# Mutations in a nanobody directed at THEM4

The target was a bacterial acyl-coenzyme A thioesterase, THEM4.

Target sequence: MESSFECRDDYEGYPGQLHGGVIAMLLDGVMTNCLFATGRVAVTAELGIRYLHPVRTNVPALVRARVERARTRLQIVVAELIQDGKVKARASAKFLEASKPRSPQAPKPKAPSVNG

Starting nanobody, numbered sequentially like the target: QVQLQESGGGLVQAGGSLRLSCAASGRTSSLNQMGWFRQAPGKEREFVATIFIGIGQTYYTDSVKGRFTISRDNAKNTVYLQMNSLKPDDTAVYYCAAVNVKRYSGDLLDLFDYWGQGTQVTVSS

Here is the predicted structure of the unmutated complex.
Amino acid sequence: MESSFECRDDYEGYPGQLHGGVIAMLLDGVMTNCLFATGRVAVTAELGIRYLHPVRTNVPALVRARVERARTRLQIVVAELIQDGKVKARASAKFLEASKPRSPQAPKPKAPSVNG
Amino acid sequence: QVQLQESGGGLVQAGGSLRLSCAASGRTSSLNQMGWFRQAPGKEREFVATIFIGIGQTYYTDSVKGRFTISRDNAKNTVYLQMNSLKPDDTAVYYCAAVNVKRYSGDLLDLFDYWGQGTQVTVSS
């Protein structure tokens, strides 16, 4: 799973640097959507983030994720945020598969009201 | 408390384009993420694309990357899927889906709280 993010000034923490909370959302988002692409429904049980270098605003960032280890109900996913070919942050997450993937459903008919 | 209504589906020749719309109504202020899934006959639901409401970050399944674009109207609770260079394999019912911000890691059984009725997309060769 890969995605590009425009690191606009609106997302600053320190001047010229992307807010650490935004970095965390990007890394969690790419890992979660990595599982979506495999047809799995999973929830974050544990998230670890390592901030290696400042992420600059106004420089495009690439976020990417892959499944590192898959077990019956546990997925270990890793992600990186990259600018100018350099890894600026890393994440590792454990996801718990709570249930089988849900299928889209047709809208259910409304039950008749008791007074209907 | 959120209703999703898809529109813009139809019949199109291979190589053509369609734009799907998903209008959200009701208590939409708590929505965190909206997206598109599709289901072809006899197949399981397939993830297509998502957009995060706050930061606008987008994600795509590999088979549509570079051809499909998910976007959101800032003034409306409407999400779009621009589908270009359509292939017969894109034929499916396309469903809009949305996630509530109240979801937390401890209660994880339903990632997508709301679903639309679906819109048919048919790509002829």

All structures and changes in binding were computed from modelled interfaces, not measured.

## The CDR loops and the target's N-terminal strand

The first step combined Gln33Val, Phe52Met and Leu108Arg in the nanobody and was predicted to stabilize the complex. The pose shifted, and Val33 in CDR1 packed against target Phe36, which glutamine had only grazed. Met52 in CDR2 loosened the contact with target Gly29, while CDR3 position 108 exchanged packing on target Val43 for a hydrogen bond to target Ser99. No mutation could be credited individually, and all three entered the reference, the best design so far.

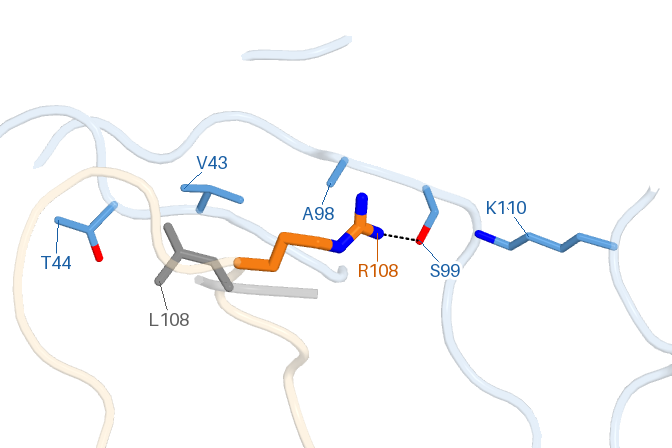
Leu108Arg near target Val43, Thr44 and Ser99, with the old side chain gray, the new one orange and target residues blue. Each close-up shows one of several predicted models, with close polar atoms joined by dashes; the description keeps to bonds found in a majority of the models.

Gln57His, Arg108Leu and Asp110Trp together were predicted to destabilize the complex and were discarded. In CDR2, Gln57 had hydrogen-bonded to target Ser3 and the Ser4 backbone while resting on Phe5 and Leu26; Asp110 in CDR3 had no persistent partner. The variant could not be placed reliably, leaving the cause unresolved.

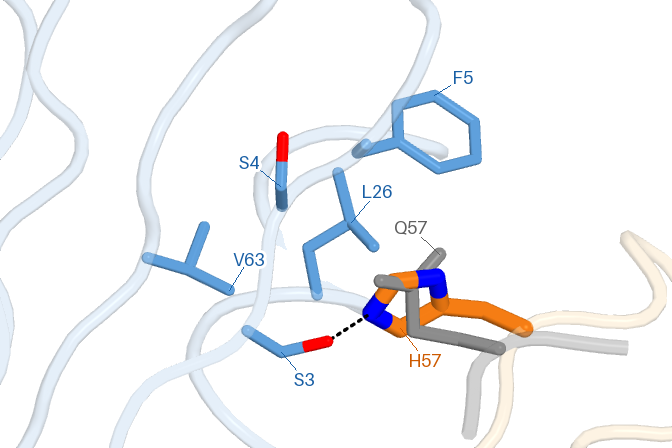
Gln57His beside target Ser3, Ser4, Phe5 and Leu26.

Gln57Met alone left predicted stability essentially unchanged and was not retained. In a shifted pose, methionine packed against the same target residues without glutamine's hydrogen bonds, suggesting that a flexible, nonpolar chain of similar length could compensate for them.

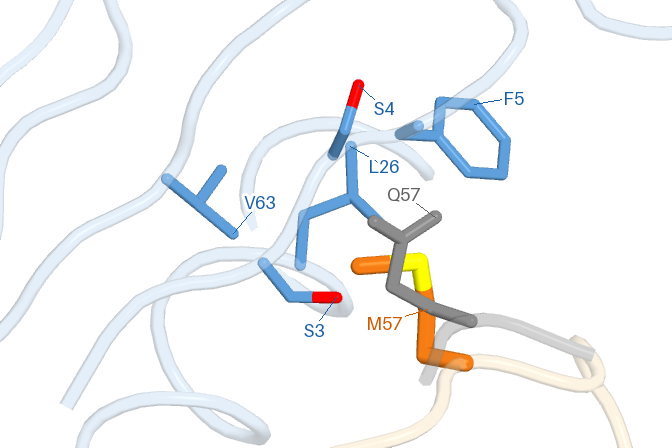
Gln57Met beside target Ser3, Ser4, Phe5 and Leu26.

Gln57Tyr was predicted to destabilize the complex strongly, so glutamine stayed. No dependable pose emerged. Since methionine was tolerated, the ring's bulk and rigidity were likelier causes than lost hydrogen bonds.

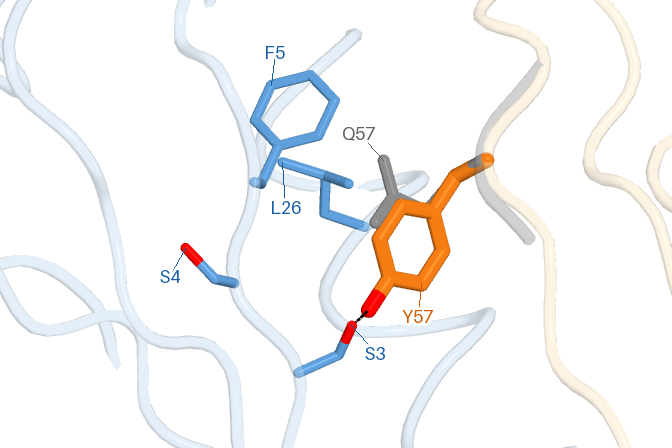
Gln57Tyr with target Ser3, Ser4, Phe5 and Leu26.

The CDR2 combination Ile55Met, Gln57Glu and Tyr59Gln also brought a large predicted destabilization and was rejected. Ile55 had made only light contacts, but Tyr59 had covered target Met1, Ser3, Gly29, Val30 and Asn33 and hydrogen-bonded to the Val30 backbone. Removing that ring, or placing a charge near target Phe5 and Leu26, may have contributed, although the variant's pose was too uncertain to tell.

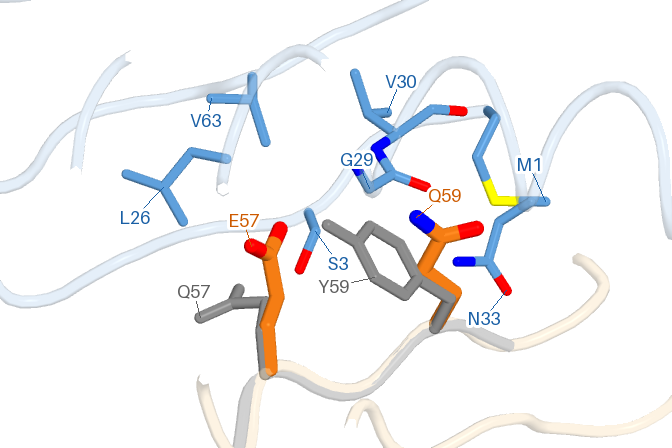
Tyr59Gln and Gln57Glu, overlaid on the earlier pose, near target Met1, Ser3, Leu26, Val30 and Asn33.

## CDR3 and position 59 of CDR2

Asp107Arg in CDR3 had no appreciable predicted effect and was not kept. Aspartate had lacked a consistent contact, and arginine merely brushed target Val43, so neither charge found a partner. The pose shifted, and nanobody Val33 lost its packing on target Phe36.

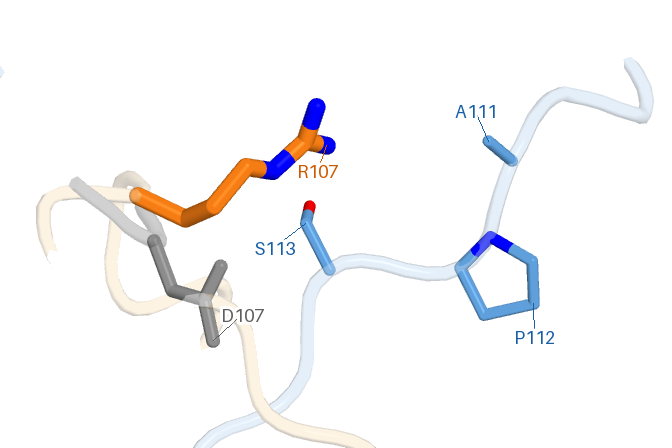
Asp107Arg with target Ala111, Pro112 and Ser113.

With Tyr59Ser, the complex was predicted to be much less stable, and the reference stood. The variant had no reliable pose. Serine retains a hydroxyl but is probably too short to span the target's N-terminal strand and the helix bearing Val30 and Asn33, as tyrosine had.

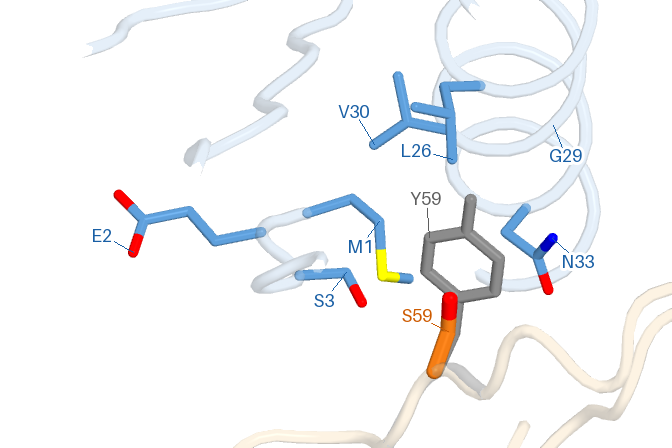
Tyr59Ser, overlaid on the earlier pose, near target Met1, Ser3, Val30 and Asn33.

Leu109Val in CDR3 was predicted to be roughly neutral and was set aside. Unlike leucine, valine packed on target Val43, and in the shifted pose nanobody Tyr104 reached target Thr44. Nanobody Val33 and Thr50 lost their packing on target Phe36, perhaps cancelling these gains.

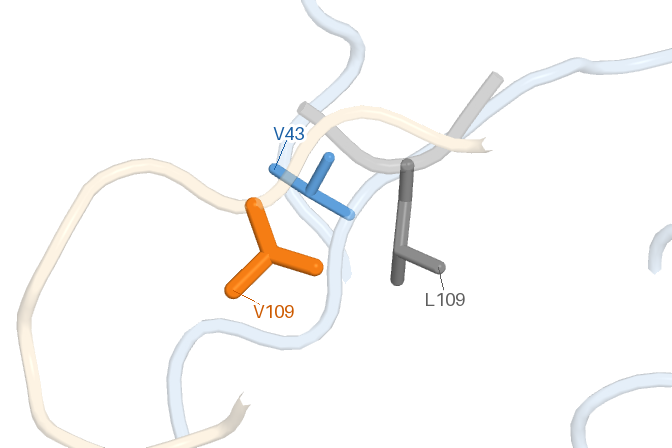
Leu109Val beside target Val43, with the old nanobody overlaid on the new pose.

The CDR3 mutations Arg103Leu, Asp110Asn and Leu111Arg were predicted to stabilize the complex greatly and formed the new reference. Whereas Asp110 had been unengaged, Asn110 packed on target Leu35, paired backbones with Ala42, and hydrogen-bonded to Thr44 and the Ala42 backbone. An amide can donate hydrogen bonds that a carboxylate cannot, which may suit this strand edge. Leu103 made new, faint contacts with target Met25 and Asp28, and Arg111 preserved the packing on target Val41. As the pose shifted, nanobody Tyr104 settled on target Ala24 and hydrogen-bonded to the Gly21 and Met25 backbones. The individual contributions were not separated.

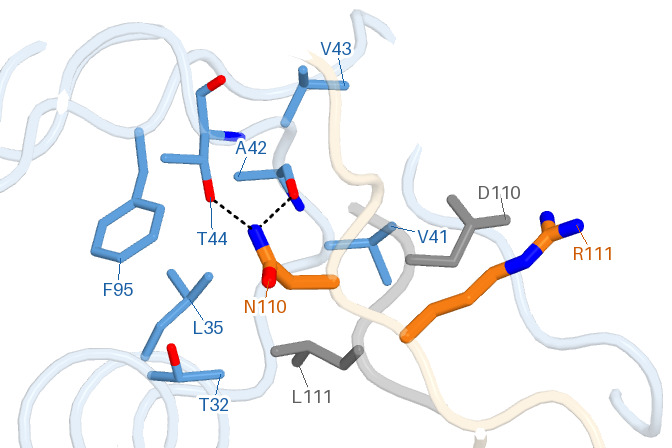
Asp110Asn and Leu111Arg near target Leu35, Val41, Ala42 and Thr44.

## Contacts along the target helix

Combining Tyr59Lys, Tyr104Lys and Gly106Asp was predicted to destabilize the complex severely, and none was adopted. The nanobody took a different pose, in which Lys59 retained only target Met1. Lys104 left the helix for a salt bridge with target Glu46, and the Asp106 backbone hydrogen-bonded to target Tyr51. These polar contacts apparently could not replace the packing of the tyrosines.

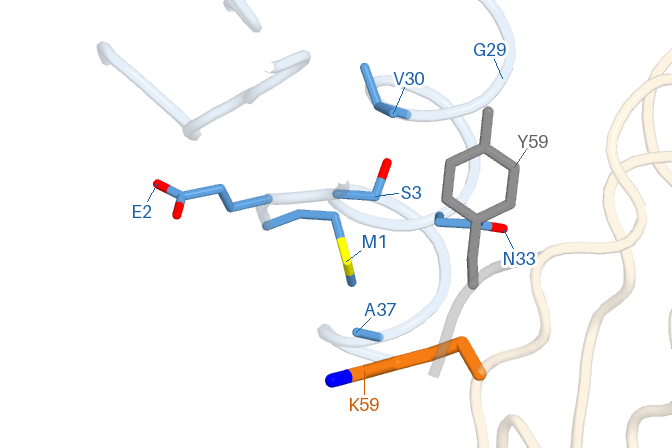
Tyr59Lys near target Met1, Ser3, Val30 and Asn33.

A large predicted destabilization also followed Tyr104Arg, Ser105Asn and Phe112Tyr in CDR3, leaving the reference unchanged. Arg104 formed a salt bridge with target Asp28 but gave up packing on Ala24 and Met25. Asn105 lost serine's slight contact with target Thr44, while Tyr112 stayed on target Phe36. The pose shifted and nanobody Arg108 lost hydrogen bonds to target Thr32 and Thr44, so the cost may have extended beyond the mutated positions.

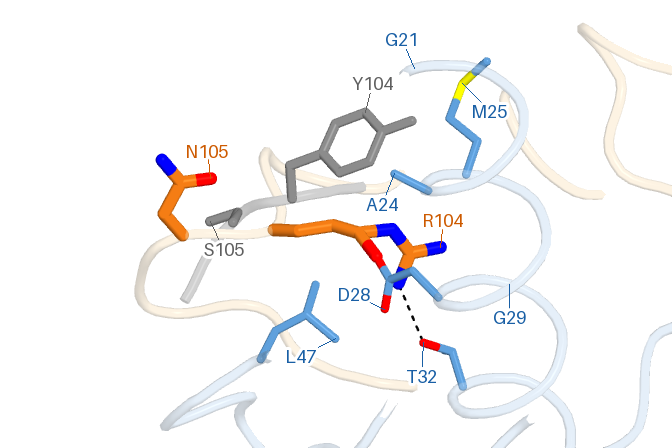
Tyr104Arg and Ser105Asn near target Ala24, Met25, Asp28 and Thr32.

Met52Leu was predicted to destabilize the complex and was dropped. Leucine lost methionine's marginal contacts with target Gly29 and Asn33, although nanobody Asp107 gained a backbone hydrogen bond with target Thr44. These small changes did not readily explain the result.

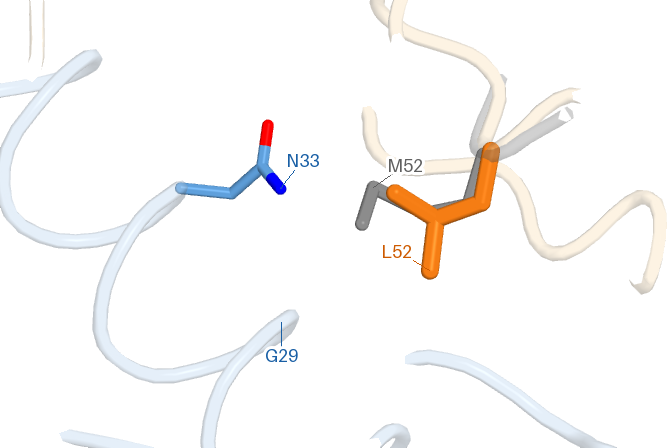
Met52Leu opposite target Gly29 and Asn33.

For Thr50Val, Tyr59Glu and Asp113Tyr, the prediction was a far less stable complex, and the set was rejected. No trustworthy pose was obtained. Valine lacks the hydroxyl with which Thr50 in CDR2 had bonded to target Asn33, and Asp113 in CDR3 had been unengaged. Given the Tyr59Ser result, losing the ring at position 59 might alone have sufficed.

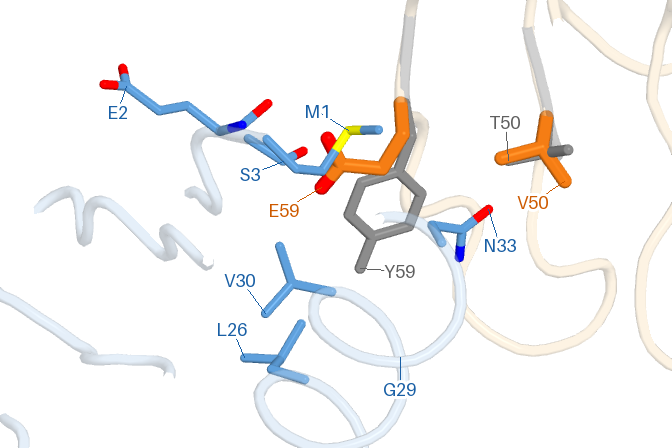
Tyr59Glu and Thr50Val, overlaid on the earlier pose, near target Met1, Ser3, Val30 and Asn33.

## The Thr44 strand and the surface around Met25

Gly106Arg alone was predicted to stabilize the complex and was carried forward. Like glycine, arginine only skimmed target Thr44 and Ala45. However, nanobody Asp107 gained a backbone hydrogen bond with target Thr44, and nanobody Arg108 packed against it. The benefit may therefore have been indirect, with the loss of a flexible glycine steadying CDR3 along the strand.

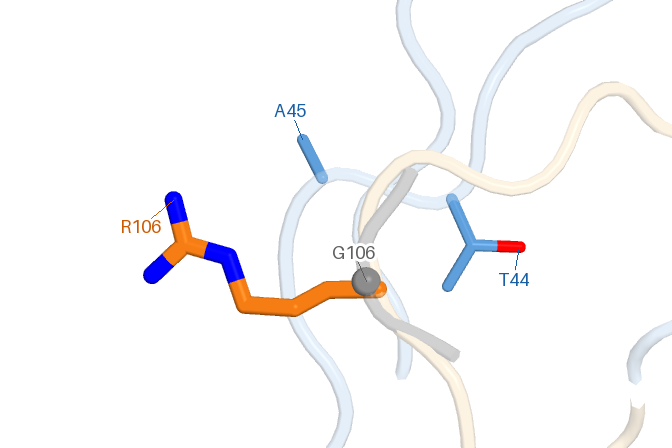
Gly106Arg beside target Thr44 and Ala45.

Leu103Tyr, Tyr104Pro and Asp107Glu were predicted to destabilize the complex substantially and were not retained. Tyr103 packed against and hydrogen-bonded to target Asp28, but Pro104 lost all of tyrosine's steady contacts, including a backbone hydrogen bond to Asp28 that proline cannot donate. Nanobody positions 107 and 108 both lost their backbone pairing with target Thr44, suggesting a wider disruption of the loop.

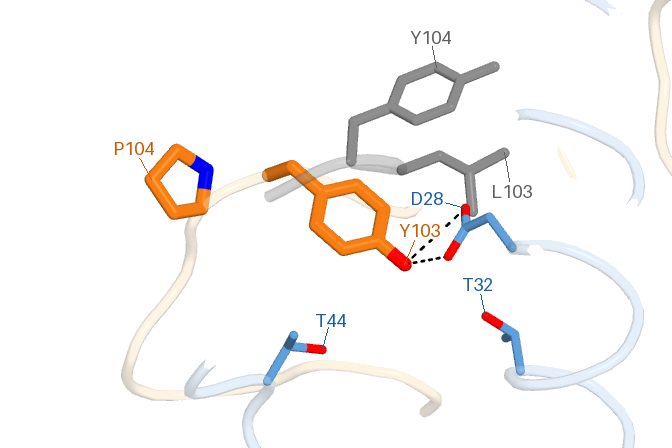
Tyr104Pro and Leu103Tyr near target Asp28, Thr32 and Thr44, with the old nanobody overlaid on the new pose.

Ile55Phe made little difference to predicted stability, and isoleucine remained. The ring kept target Tyr11 and Met25, added Phe5 and Val22, and relinquished Leu26. Meanwhile, nanobody Tyr104 traded hydrogen bonds to the target's Gly21 and Met25 backbones for packing on Leu47 and Ile49. This hydrophobic surface seemed to accommodate the larger residue without rewarding it.

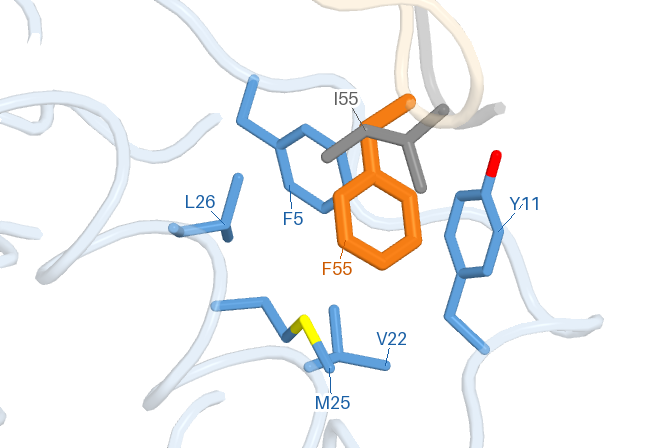
Ile55Phe among target Phe5, Tyr11, Val22, Met25 and Leu26.

Together, Thr50Ser, Tyr59Gln and Phe112Thr were predicted to destabilize the complex sharply, so the reference held. In a different pose, Ser50 preserved the hydrogen bond to target Asn33, but Gln59 packed only on target Met1 and Thr112 no longer engaged target Phe36. Loss of aromatic packing at either position was a plausible cause.

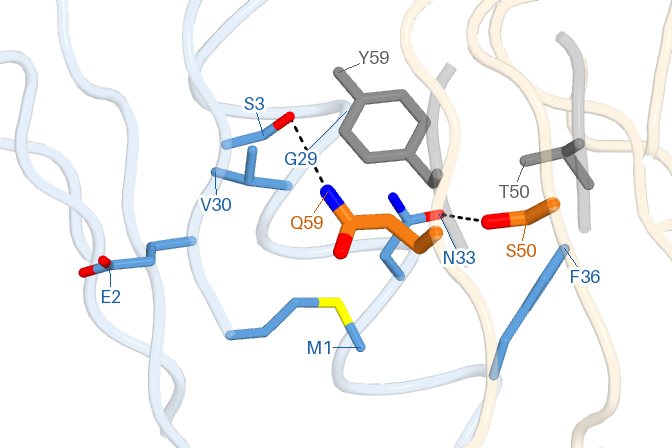
Tyr59Gln and Thr50Ser near target Met1, Val30, Asn33 and Phe36.

Tyr104Leu was predicted to stabilize the complex and became the reference. Leucine gave up the hydrogen bonds to the target's Gly21 and Met25 backbones, but kept packing on Ala24 and Met25 and added packing on Asp28, to which its backbone remained hydrogen-bonded. Nanobody Leu103 also closed onto target Met25, although some contacts elsewhere were lost. Compact hydrophobic packing thus appeared more useful here than tyrosine's hydroxyl.

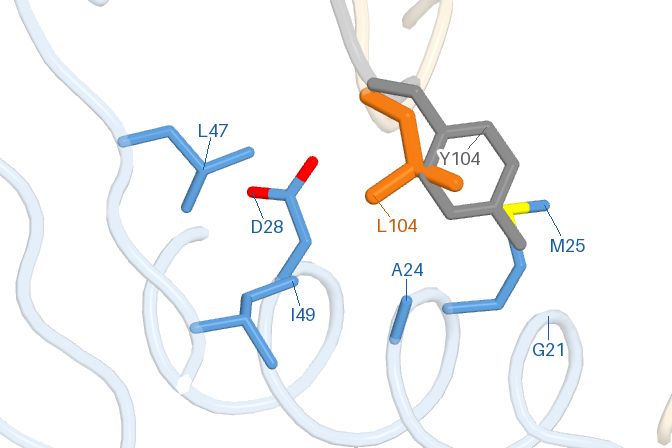
Tyr104Leu near target Gly21, Ala24, Met25 and Asp28.

## The complete interface

The best design carried Gln33Val, Phe52Met, Arg103Leu, Tyr104Leu, Gly106Arg, Leu108Arg, Asp110Asn and Leu111Arg. Its confidently modelled complex was predicted to be far more stable than the starting one.

Final nanobody: QVQLQESGGGLVQAGGSLRLSCAASGRTSSLNVMGWFRQAPGKEREFVATIMIGIGQTYYTDSVKGRFTISRDNAKNTVYLQMNSLKPDDTAVYYCAAVNVKLLSRDRLNRFDYWGQGTQVTVSS

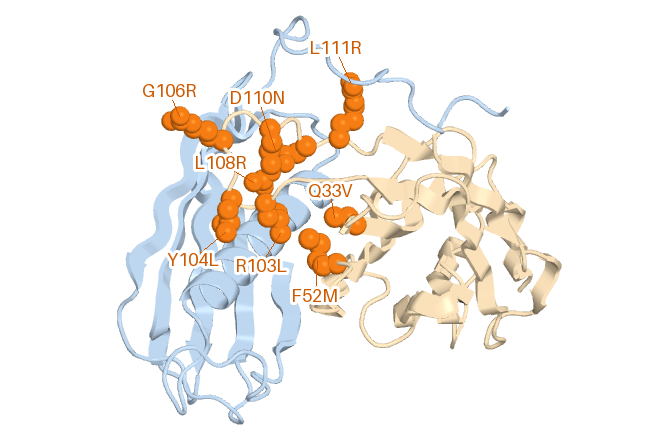
The final complex, with the target pale blue, the nanobody pale orange and side chains differing from the start as orange spheres.

In CDR2, the predictions favored tyrosine at position 59, bridging the target's N-terminal strand and helix, and a flexible, uncharged glutamine or methionine at 57. Position 55 accepted isoleucine or phenylalanine, and 52 preferred methionine to leucine. Nanobody Thr50 hydrogen-bonded to target Asn33, while framework Phe47 and CDR3 Phe112 covered target Phe36, though these were never tested singly.

In CDR3, the predictions favored leucine at 104 against target Ala24 and Met25, and arginine over glycine at 106. Leu103, Arg108 and Asn110 arrived only in combinations but suited their surroundings: Leu103 packed on target Met25, Arg108 formed a salt bridge with target Asp28, and Asn110 hydrogen-bonded to target Ala42 and Thr44.

The predictions argued against replacing nanobody Tyr59 with polar or charged residues and against a ring at 57. With less certainty, because other mutations accompanied them, they also disfavored lysine, arginine or proline at 104 and changes that broke CDR3's backbone pairing with target Thr44.